The surface that the binder covers is a mostly nonpolar patch on ribosomal silencing factor RsfS from the Terrabacteria group, where strands, a helix and the loops beside them bring aromatic and aliphatic side chains together, with a few acidic groups among them. RsfS is known for binding the large ribosomal subunit and hindering its joining with the small one. The binder is a nanobody, a single antibody domain that reaches its target through three loops, CDR1 to CDR3. Structures and rankings alike are computed here; no binding has been measured. Each mutant is compared with the running best and replaces it only if it outperforms it; otherwise its mutations are dropped.

Target, RsfS: MTKALRAAAVAEDRRAEDVIILDLRDQTLVTDYFVICTGTSRVQIRAIIEAVAEALADHGPRGLREGDESAQWVLLDHGDVVVHVFGPEARAFYRLERLWAEATVVSR
Starting nanobody: QVQLQESGGGLVQAGGSLRLSCAASGSIGSINIMTWYRQAPGKQREWVATMLTGRFLQYASSVEGRFTLSRDNAKNTVYLQMNSLKPEDTAVYYCNLLDPRGEYWGQGTQVTVSS

Predicted complex (target, then binder):
Amino acid sequence: MTKALRAAAVAEDRRAEDVIILDLRDQTLVTDYFVICTGTSRVQIRAIIEAVAEALADHGPRGLREGDESAQWVLLDHGDVVVHVFGPEARAFYRLERLWAEATVVSR
Amino acid sequence: QVQLQESGGGLVQAGGSLRLSCAASGSIGSINIMTWYRQAPGKQREWVATMLTGRFLQYASSVEGRFTLSRDNAKNTVYLQMNSLKPEDTAVYYCNLLDPRGEYWGQGTQVTVSS
């Protein structure tokens, strides 16, 4: 199971909304995938990012977290997979997936 | 309120280089999106390059390999190094910030590349 698919599944288990995976392998050398999802509250955003971080811990010791729940955008940089958790308003405001419009959305 | 100020534009001959700066005033979050756009007279505004959180960079195909983004976190400033400039790069260059408080634009800086 790819690391990105596992991150997405864990986020869905924690009731994250609008979970998508972007394939960035032909867009950048810095990472391979973004996993983007929405948590409806600060508590849920934290719960999602912590669950994903725990689930990915056995894929290597890399975990740089940026942002926080108060900003409604938290990311976990796990090297070849970067996970983004937004609040609903921040998701709509940033529309991060549109910035990489040429990236392939992975079907699930 | 955040204000953005571009600088570094000017007149340069084809093949030359310029370095644009976009300085943000006020307190901005470490997680943000800074983007350069350009607009030539009579044309639509064109996306040039994007920096997400200071680390994830993307360039338009027309500038890839010639333009480079970088950031000075201490100064809240993003730079666009433009090398191998062509007359087609002539435009007003605008920086844009998406940050938790909103979307902000600079006033623009003119870049003119003579043949």

Numbering runs sequentially along each chain, not by an antibody scheme. In the starting model, binder Ile31 and Ile33 (CDR1) pack around target Trp73, and Leu52 (CDR2) lies against Trp73, Leu96 and Trp100. Phe56 fills a pocket of Val30, Thr31, Phe34 and Val82, while Arg55 forms salt bridges with Glu66 and Asp77. Gln58 hydrogen-bonds to Gln27 and Trp100. In CDR3, Leu98 packs on Phe93 and Tyr94, and Pro100 on Ala71.

The first mutant combines F56Y, L98I and G102P, and it underperforms the start in silico. Phe56 and Leu98 both sit in nonpolar contacts, while Gly102 only grazes Phe93. The mutant's pose is too uncertain to show what replaces them. Tyrosine's added hydroxyl may suit the greasy Phe56 pocket poorly, but the three changes cannot be separated.

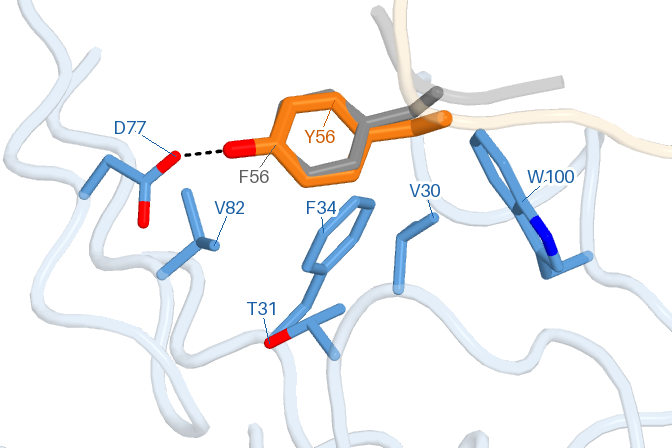
F56Y, with the old side chain in gray, the new one in orange and target residues including Val30, Phe34 and Val82 in blue. In every panel, a dashed line is a polar contact in that particular model; the discussion ignores those that don't recur across predictions.

I33F and E103I come next, and this mutant also underperforms in silico. Ile33 packs on Trp73 and Leu99; Glu103 merely brushes Phe93. Without a dependable model of the mutant, the contacts leave the result unexplained, though phenylalanine's greater bulk may be hard to fit at position 33.

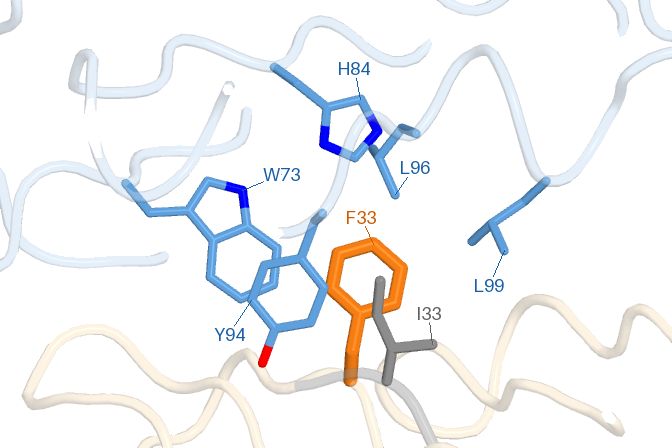
I33F beside target Trp73, Tyr94, Leu96 and Leu99.

F56G with G102N underperforms by a wide margin in silico. Glycine has no side chain to fill the space that Phe56 occupies among Val30, Thr31, Phe34 and Val82, a likely reason for the large drop. G102N changes a marginal contact, and its share is unknown.

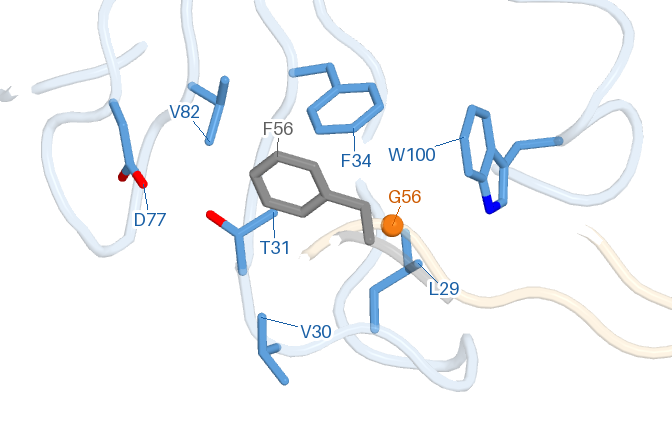
F56G at the pocket formed by target Val30, Thr31, Phe34 and Val82.

The mutant with R55Y, Q58Y and L98F falls far behind the running best in silico. R55Y removes the positive charge that pairs with Glu66 and Asp77, which probably costs something. Q58Y replaces a side chain bonded to Gln27 and Trp100, and L98F enlarges the one against Phe93 and Tyr94. No reliable pose shows how the newcomers sit.

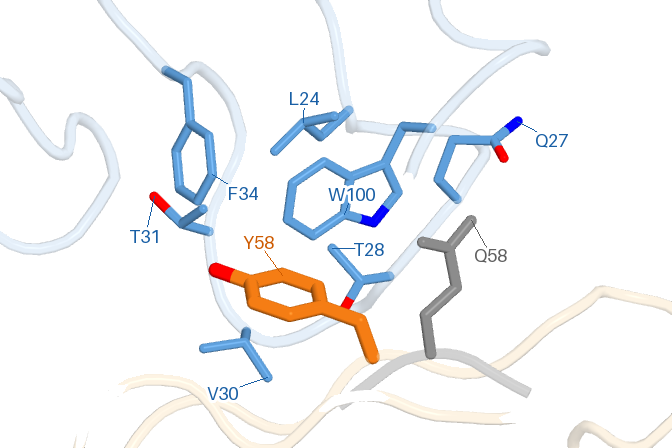
Q58Y near target Gln27, Thr28 and Trp100.

L52K, P100F and G102R together underperform heavily in silico. Leu52 is enclosed by Trp73, Leu96 and Trp100, so a charged lysine there plausibly loses favorable nonpolar burial. P100F and G102R add bulk at lightly engaged CDR3 positions, and their effects remain unresolved.

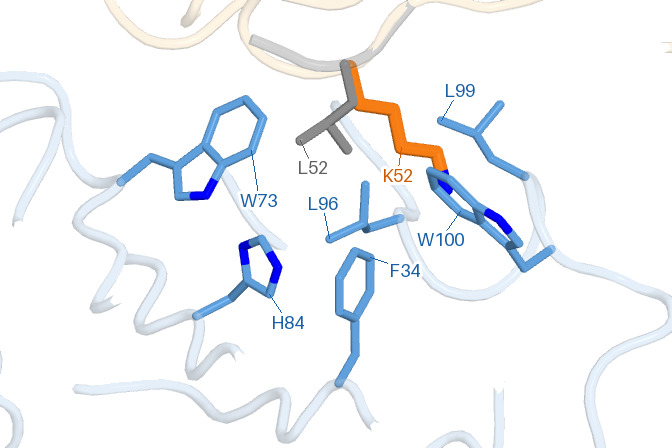
L52K, laid onto the earlier design's pose, beside target Trp73, Leu96 and Trp100.

I31L and D99A outperform the start in silico, and both are carried forward. Leu31 keeps Ile31's packing on Gly67, Trp73 and Leu75 and adds contact with Glu66. Residue 99 stays at the margin of Phe93 and Tyr94 either way. The better fit of leucine may contribute, as may the loss of a negative charge; the pair does not say which matters.

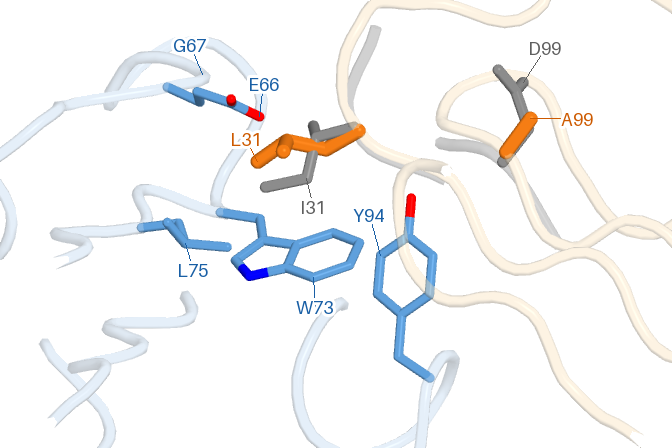
I31L and D99A, with target Glu66, Gly67, Trp73, Leu75 and Tyr94.

On this new background, I33T and L98E underperform by a large margin in silico. Ile33 now touches Trp73, Tyr94 and Leu99, and Leu98 still covers Phe93 and Tyr94. Both mutations put polar groups where nonpolar ones pack, a plausible cause, although the mutant's own contacts cannot be trusted.

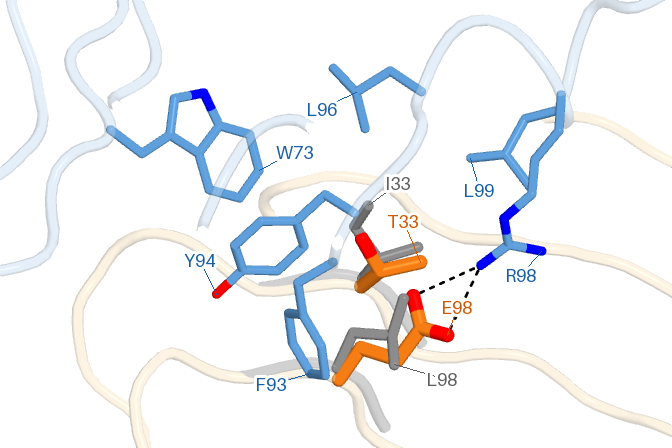
I33T and L98E near target Trp73, Phe93, Tyr94, Arg98 and Leu99.

L31F and L57I likewise leave the mutant far below the running best in silico. Leu31 fits against Glu66, Gly67, Trp73 and Leu75, whereas Leu57 has only a slight contact with Thr28. The larger, rigid phenyl ring may not fit where leucine does, but no clear pose confirms this.

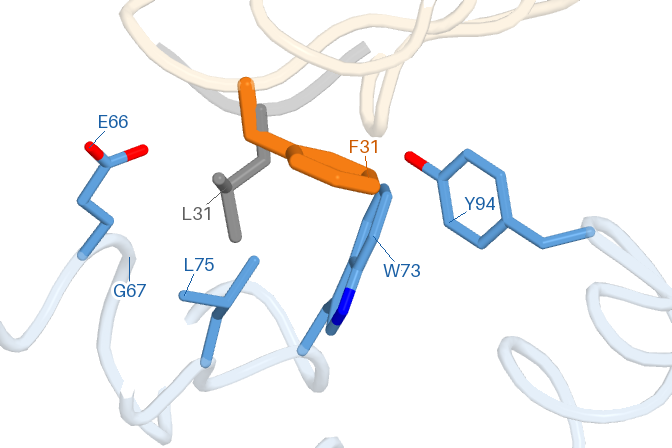
L31F, laid onto the earlier design's pose, beside target Glu66, Gly67, Trp73 and Leu75.

S30T and L31Y underperform severely in silico, and here the binder adopts a different pose. Tyr31 reaches Phe34, Trp73, Leu75, Val82 and His84, while Thr30 shifts from the edge of Gly67 to that of Val30. More contacts for one residue do not make a better interface; tyrosine's size may help displace the original arrangement.

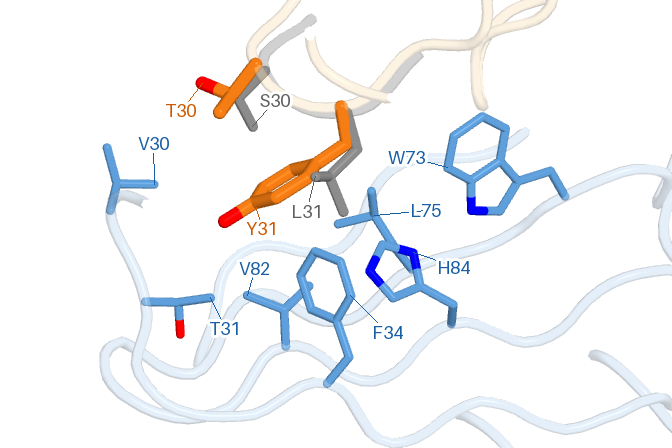
L31Y and S30T, with the old binder laid onto the new pose, near target Phe34, Trp73, Leu75 and His84.

L31R and L98T also rank far below the running best in silico. One places a charge where Leu31 packs on Trp73 and Leu75; the other shortens the nonpolar side chain facing Phe93 and Tyr94. Lost nonpolar contact is the likely theme, but the modelled placement is unsure and the two effects are entangled.

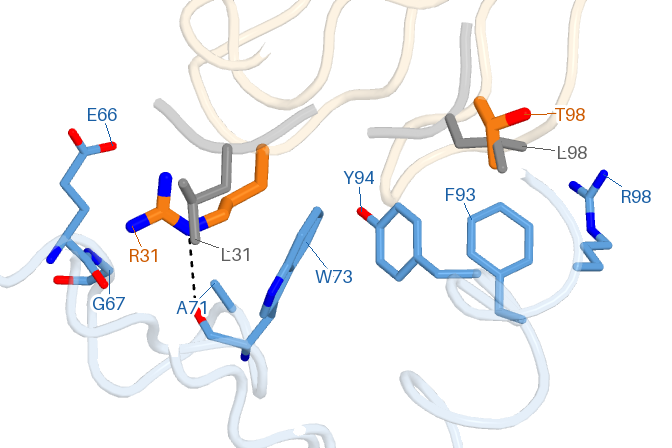
L31R and L98T around target Glu66, Trp73, Phe93 and Tyr94.

Q58R and P100S outperform the running best in silico and join it. Arg58 keeps the bond to Gln27, gains one to the backbone of Leu99, and forms a salt bridge with Glu102 while still packing on Trp100. Ser100 makes a backbone hydrogen bond to Tyr94, where Pro100 had only a faint contact. The new charge pairing is a reasonable explanation for part of the gain.

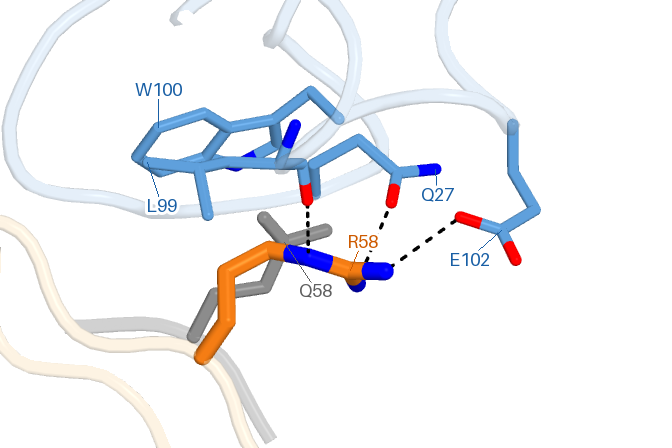
Q58R with target Gln27, Leu99, Trp100 and Glu102.

T53A, R58K and L98R together outperform this design in silico, so all three are kept. Lys58 retains the salt bridge with Glu102 and packs on Leu99 and Trp100, but gives up two hydrogen bonds. Ala53 loses Thr53's packing on Trp73. Arg98 still lies on Phe93 and Tyr94 and adds hydrogen bonds to their backbones, perhaps offsetting those losses.

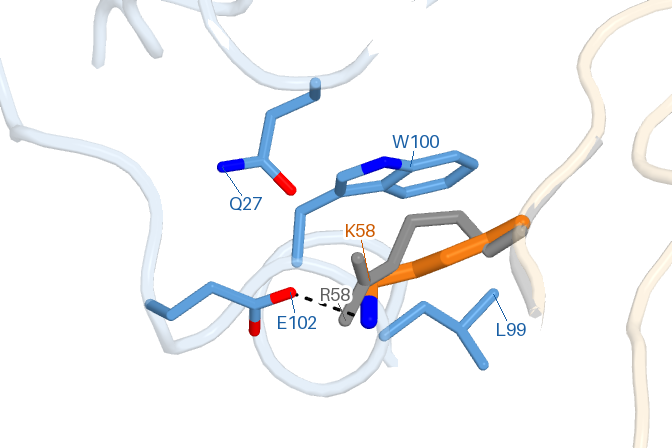
R58K with target Gln27, Leu99, Trp100 and Glu102.

F56L and R98N underperform the new running best by far in silico. Leu56 keeps Val30, Thr31 and Phe34 but exchanges Val82 for Trp100, and Asn98 packs on Phe93 and Tyr94 without Arg98's hydrogen bonds. Leucine's lack of an aromatic ring and the lost polar contacts may both count.

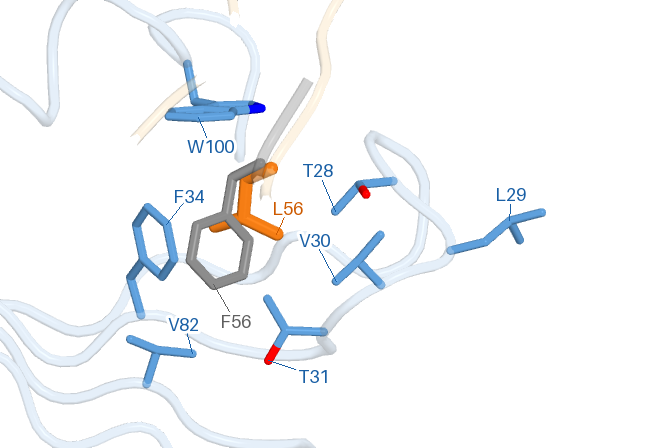
F56L among target Val30, Thr31, Phe34, Val82 and Trp100.

I33L and R98V underperform in silico. Leu33 leaves Tyr94 and Leu99 for Leu96, while Val98 packs on Phe93 and Tyr94 but cannot replace arginine's hydrogen bonds. Ser30 gains a bond to Glu66, evidently not enough to compensate.

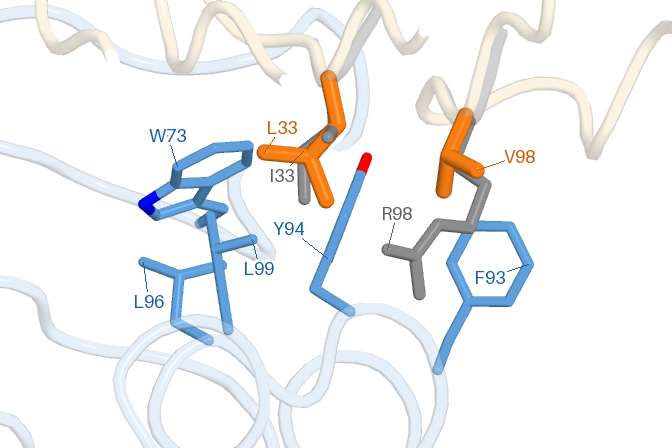
R98V and I33L beside target Phe93, Tyr94, Leu96 and Leu99.

With S30R, L52I and F56L, the mutant drops far below the running best in silico. Arg30 packs on Glu66, and Ile52 gains Leu99 but loses Phe34. Leu56 keeps only Val30 and Phe34, so poorer filling of its pocket is a likely contributor.

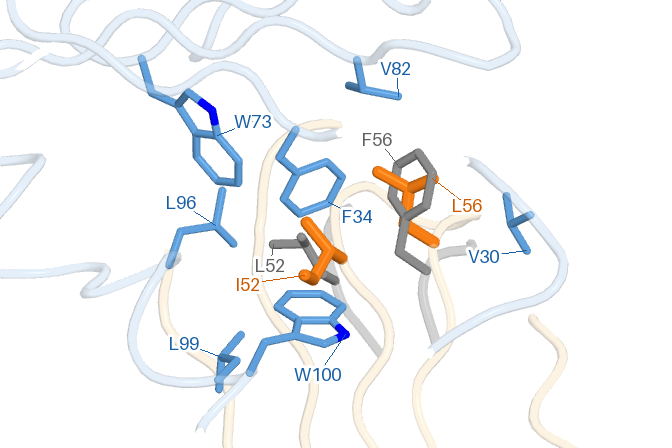
F56L and L52I near target Val30, Phe34, Trp73, Val82 and Leu99.

T50R and R98F underperform in silico, despite a new hydrogen bond from Arg50 to the backbone of Leu99 and packing on Trp100. Phe98 stays against Phe93 and Tyr94 but loses arginine's polar contacts, and Lys58 no longer packs on Leu99. Those losses may outweigh the gains.

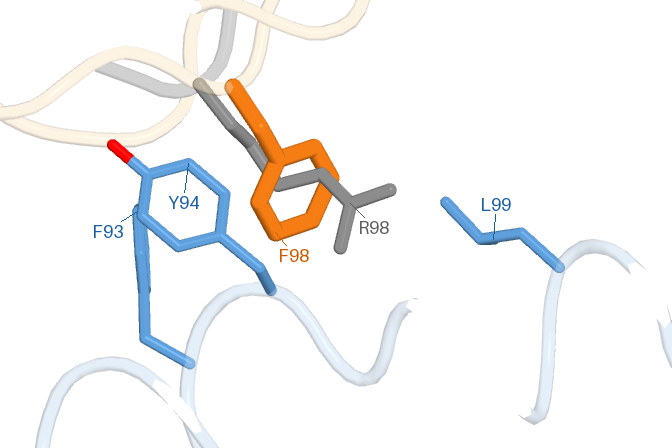
R98F with target Phe93, Tyr94 and Leu99.

L31I and R55Y underperform in silico. Ile31 touches the same four residues as Leu31, so the contact list shows no cost there. Tyr55 packs on Val30 and hydrogen-bonds to Asp77, but both of Arg55's salt bridges disappear, the more visible loss.

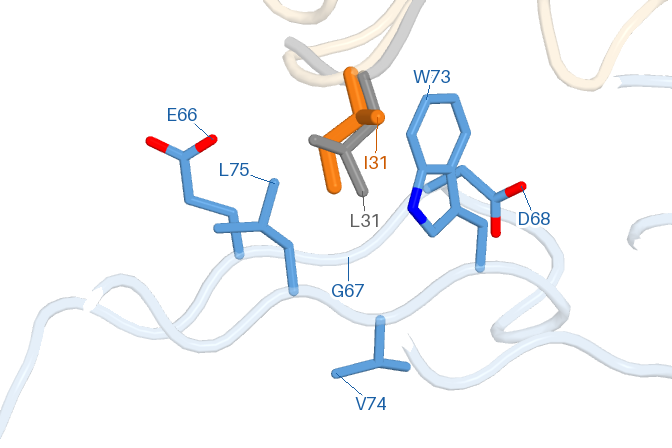
L31I beside target Glu66, Gly67, Trp73 and Leu75.

L31Q and A99Y underperform in silico as well. Gln31 keeps Gly67 and Trp73 but drops Glu66 and Leu75, gaining a backbone hydrogen bond to Tyr94. Tyr99 remains peripheral, like Ala99. Reduced nonpolar packing at position 31 may explain the decline.

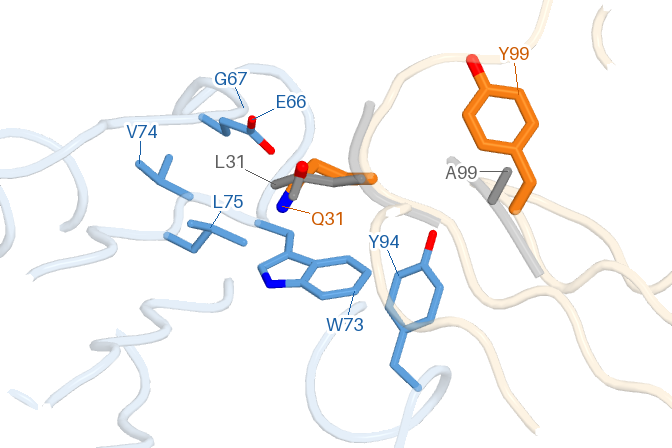
L31Q and A99Y with target Glu66, Gly67, Trp73, Leu75 and Tyr94.

The overall best is therefore the mutant that adds T53A, R58K and L98R to the earlier gains. It far outperforms the start in silico, with a confidently predicted interface.

Final nanobody: QVQLQESGGGLVQAGGSLRLSCAASGSIGSLNIMTWYRQAPGKQREWVATMLAGRFLKYASSVEGRFTLSRDNAKNTVYLQMNSLKPEDTAVYYCNLRASRGEYWGQGTQVTVSS

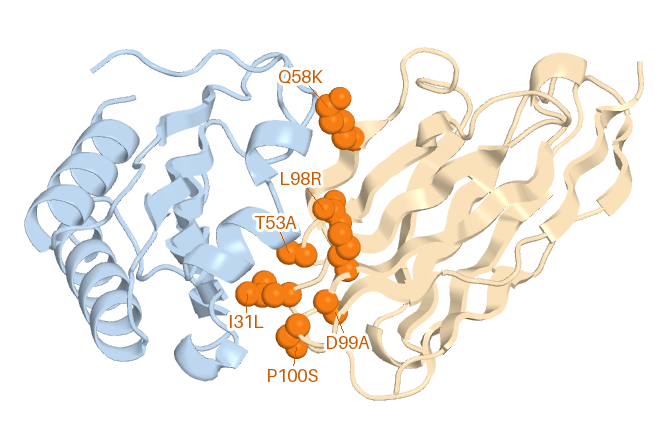
The whole final complex, with the target in pale blue, the binder in pale orange and the side chains that differ from the start as orange spheres.

What this target wants, as far as the predictions favor anything, is a nonpolar core framed by well-placed positive charge. Leucine is the favored residue at position 31, against Trp73 and Leu75; isoleucine, aromatic, charged and amide replacements all rank lower, though always alongside another mutation. Ile33 and Leu52 also merit keeping, since every mutant that alters them loses ground. Phe56 carries the pocket of Val30, Thr31, Phe34 and Val82: tyrosine, leucine and glycine all appear in weaker mutants, so a full, nonpolar aromatic ring seems the safest choice.

Around that core, Arg55 should face Glu66 and Asp77, and a basic residue at position 58 should face Glu102. Lysine is in the final design, but its advantage over arginine is not isolated. At position 98, arginine combines packing on Phe93 and Tyr94 with hydrogen bonds to their backbones; asparagine, valine and phenylalanine keep the packing alone and appear only in weaker mutants. Ser100 is compatible with a further backbone bond to Tyr94. The predictions advise against putting charge into the Leu31 or Leu52 contacts, emptying the Phe56 pocket, or trading Arg55's salt bridges for a tyrosine. Because every mutant combines mutations, these are preferences to test singly, not settled rules.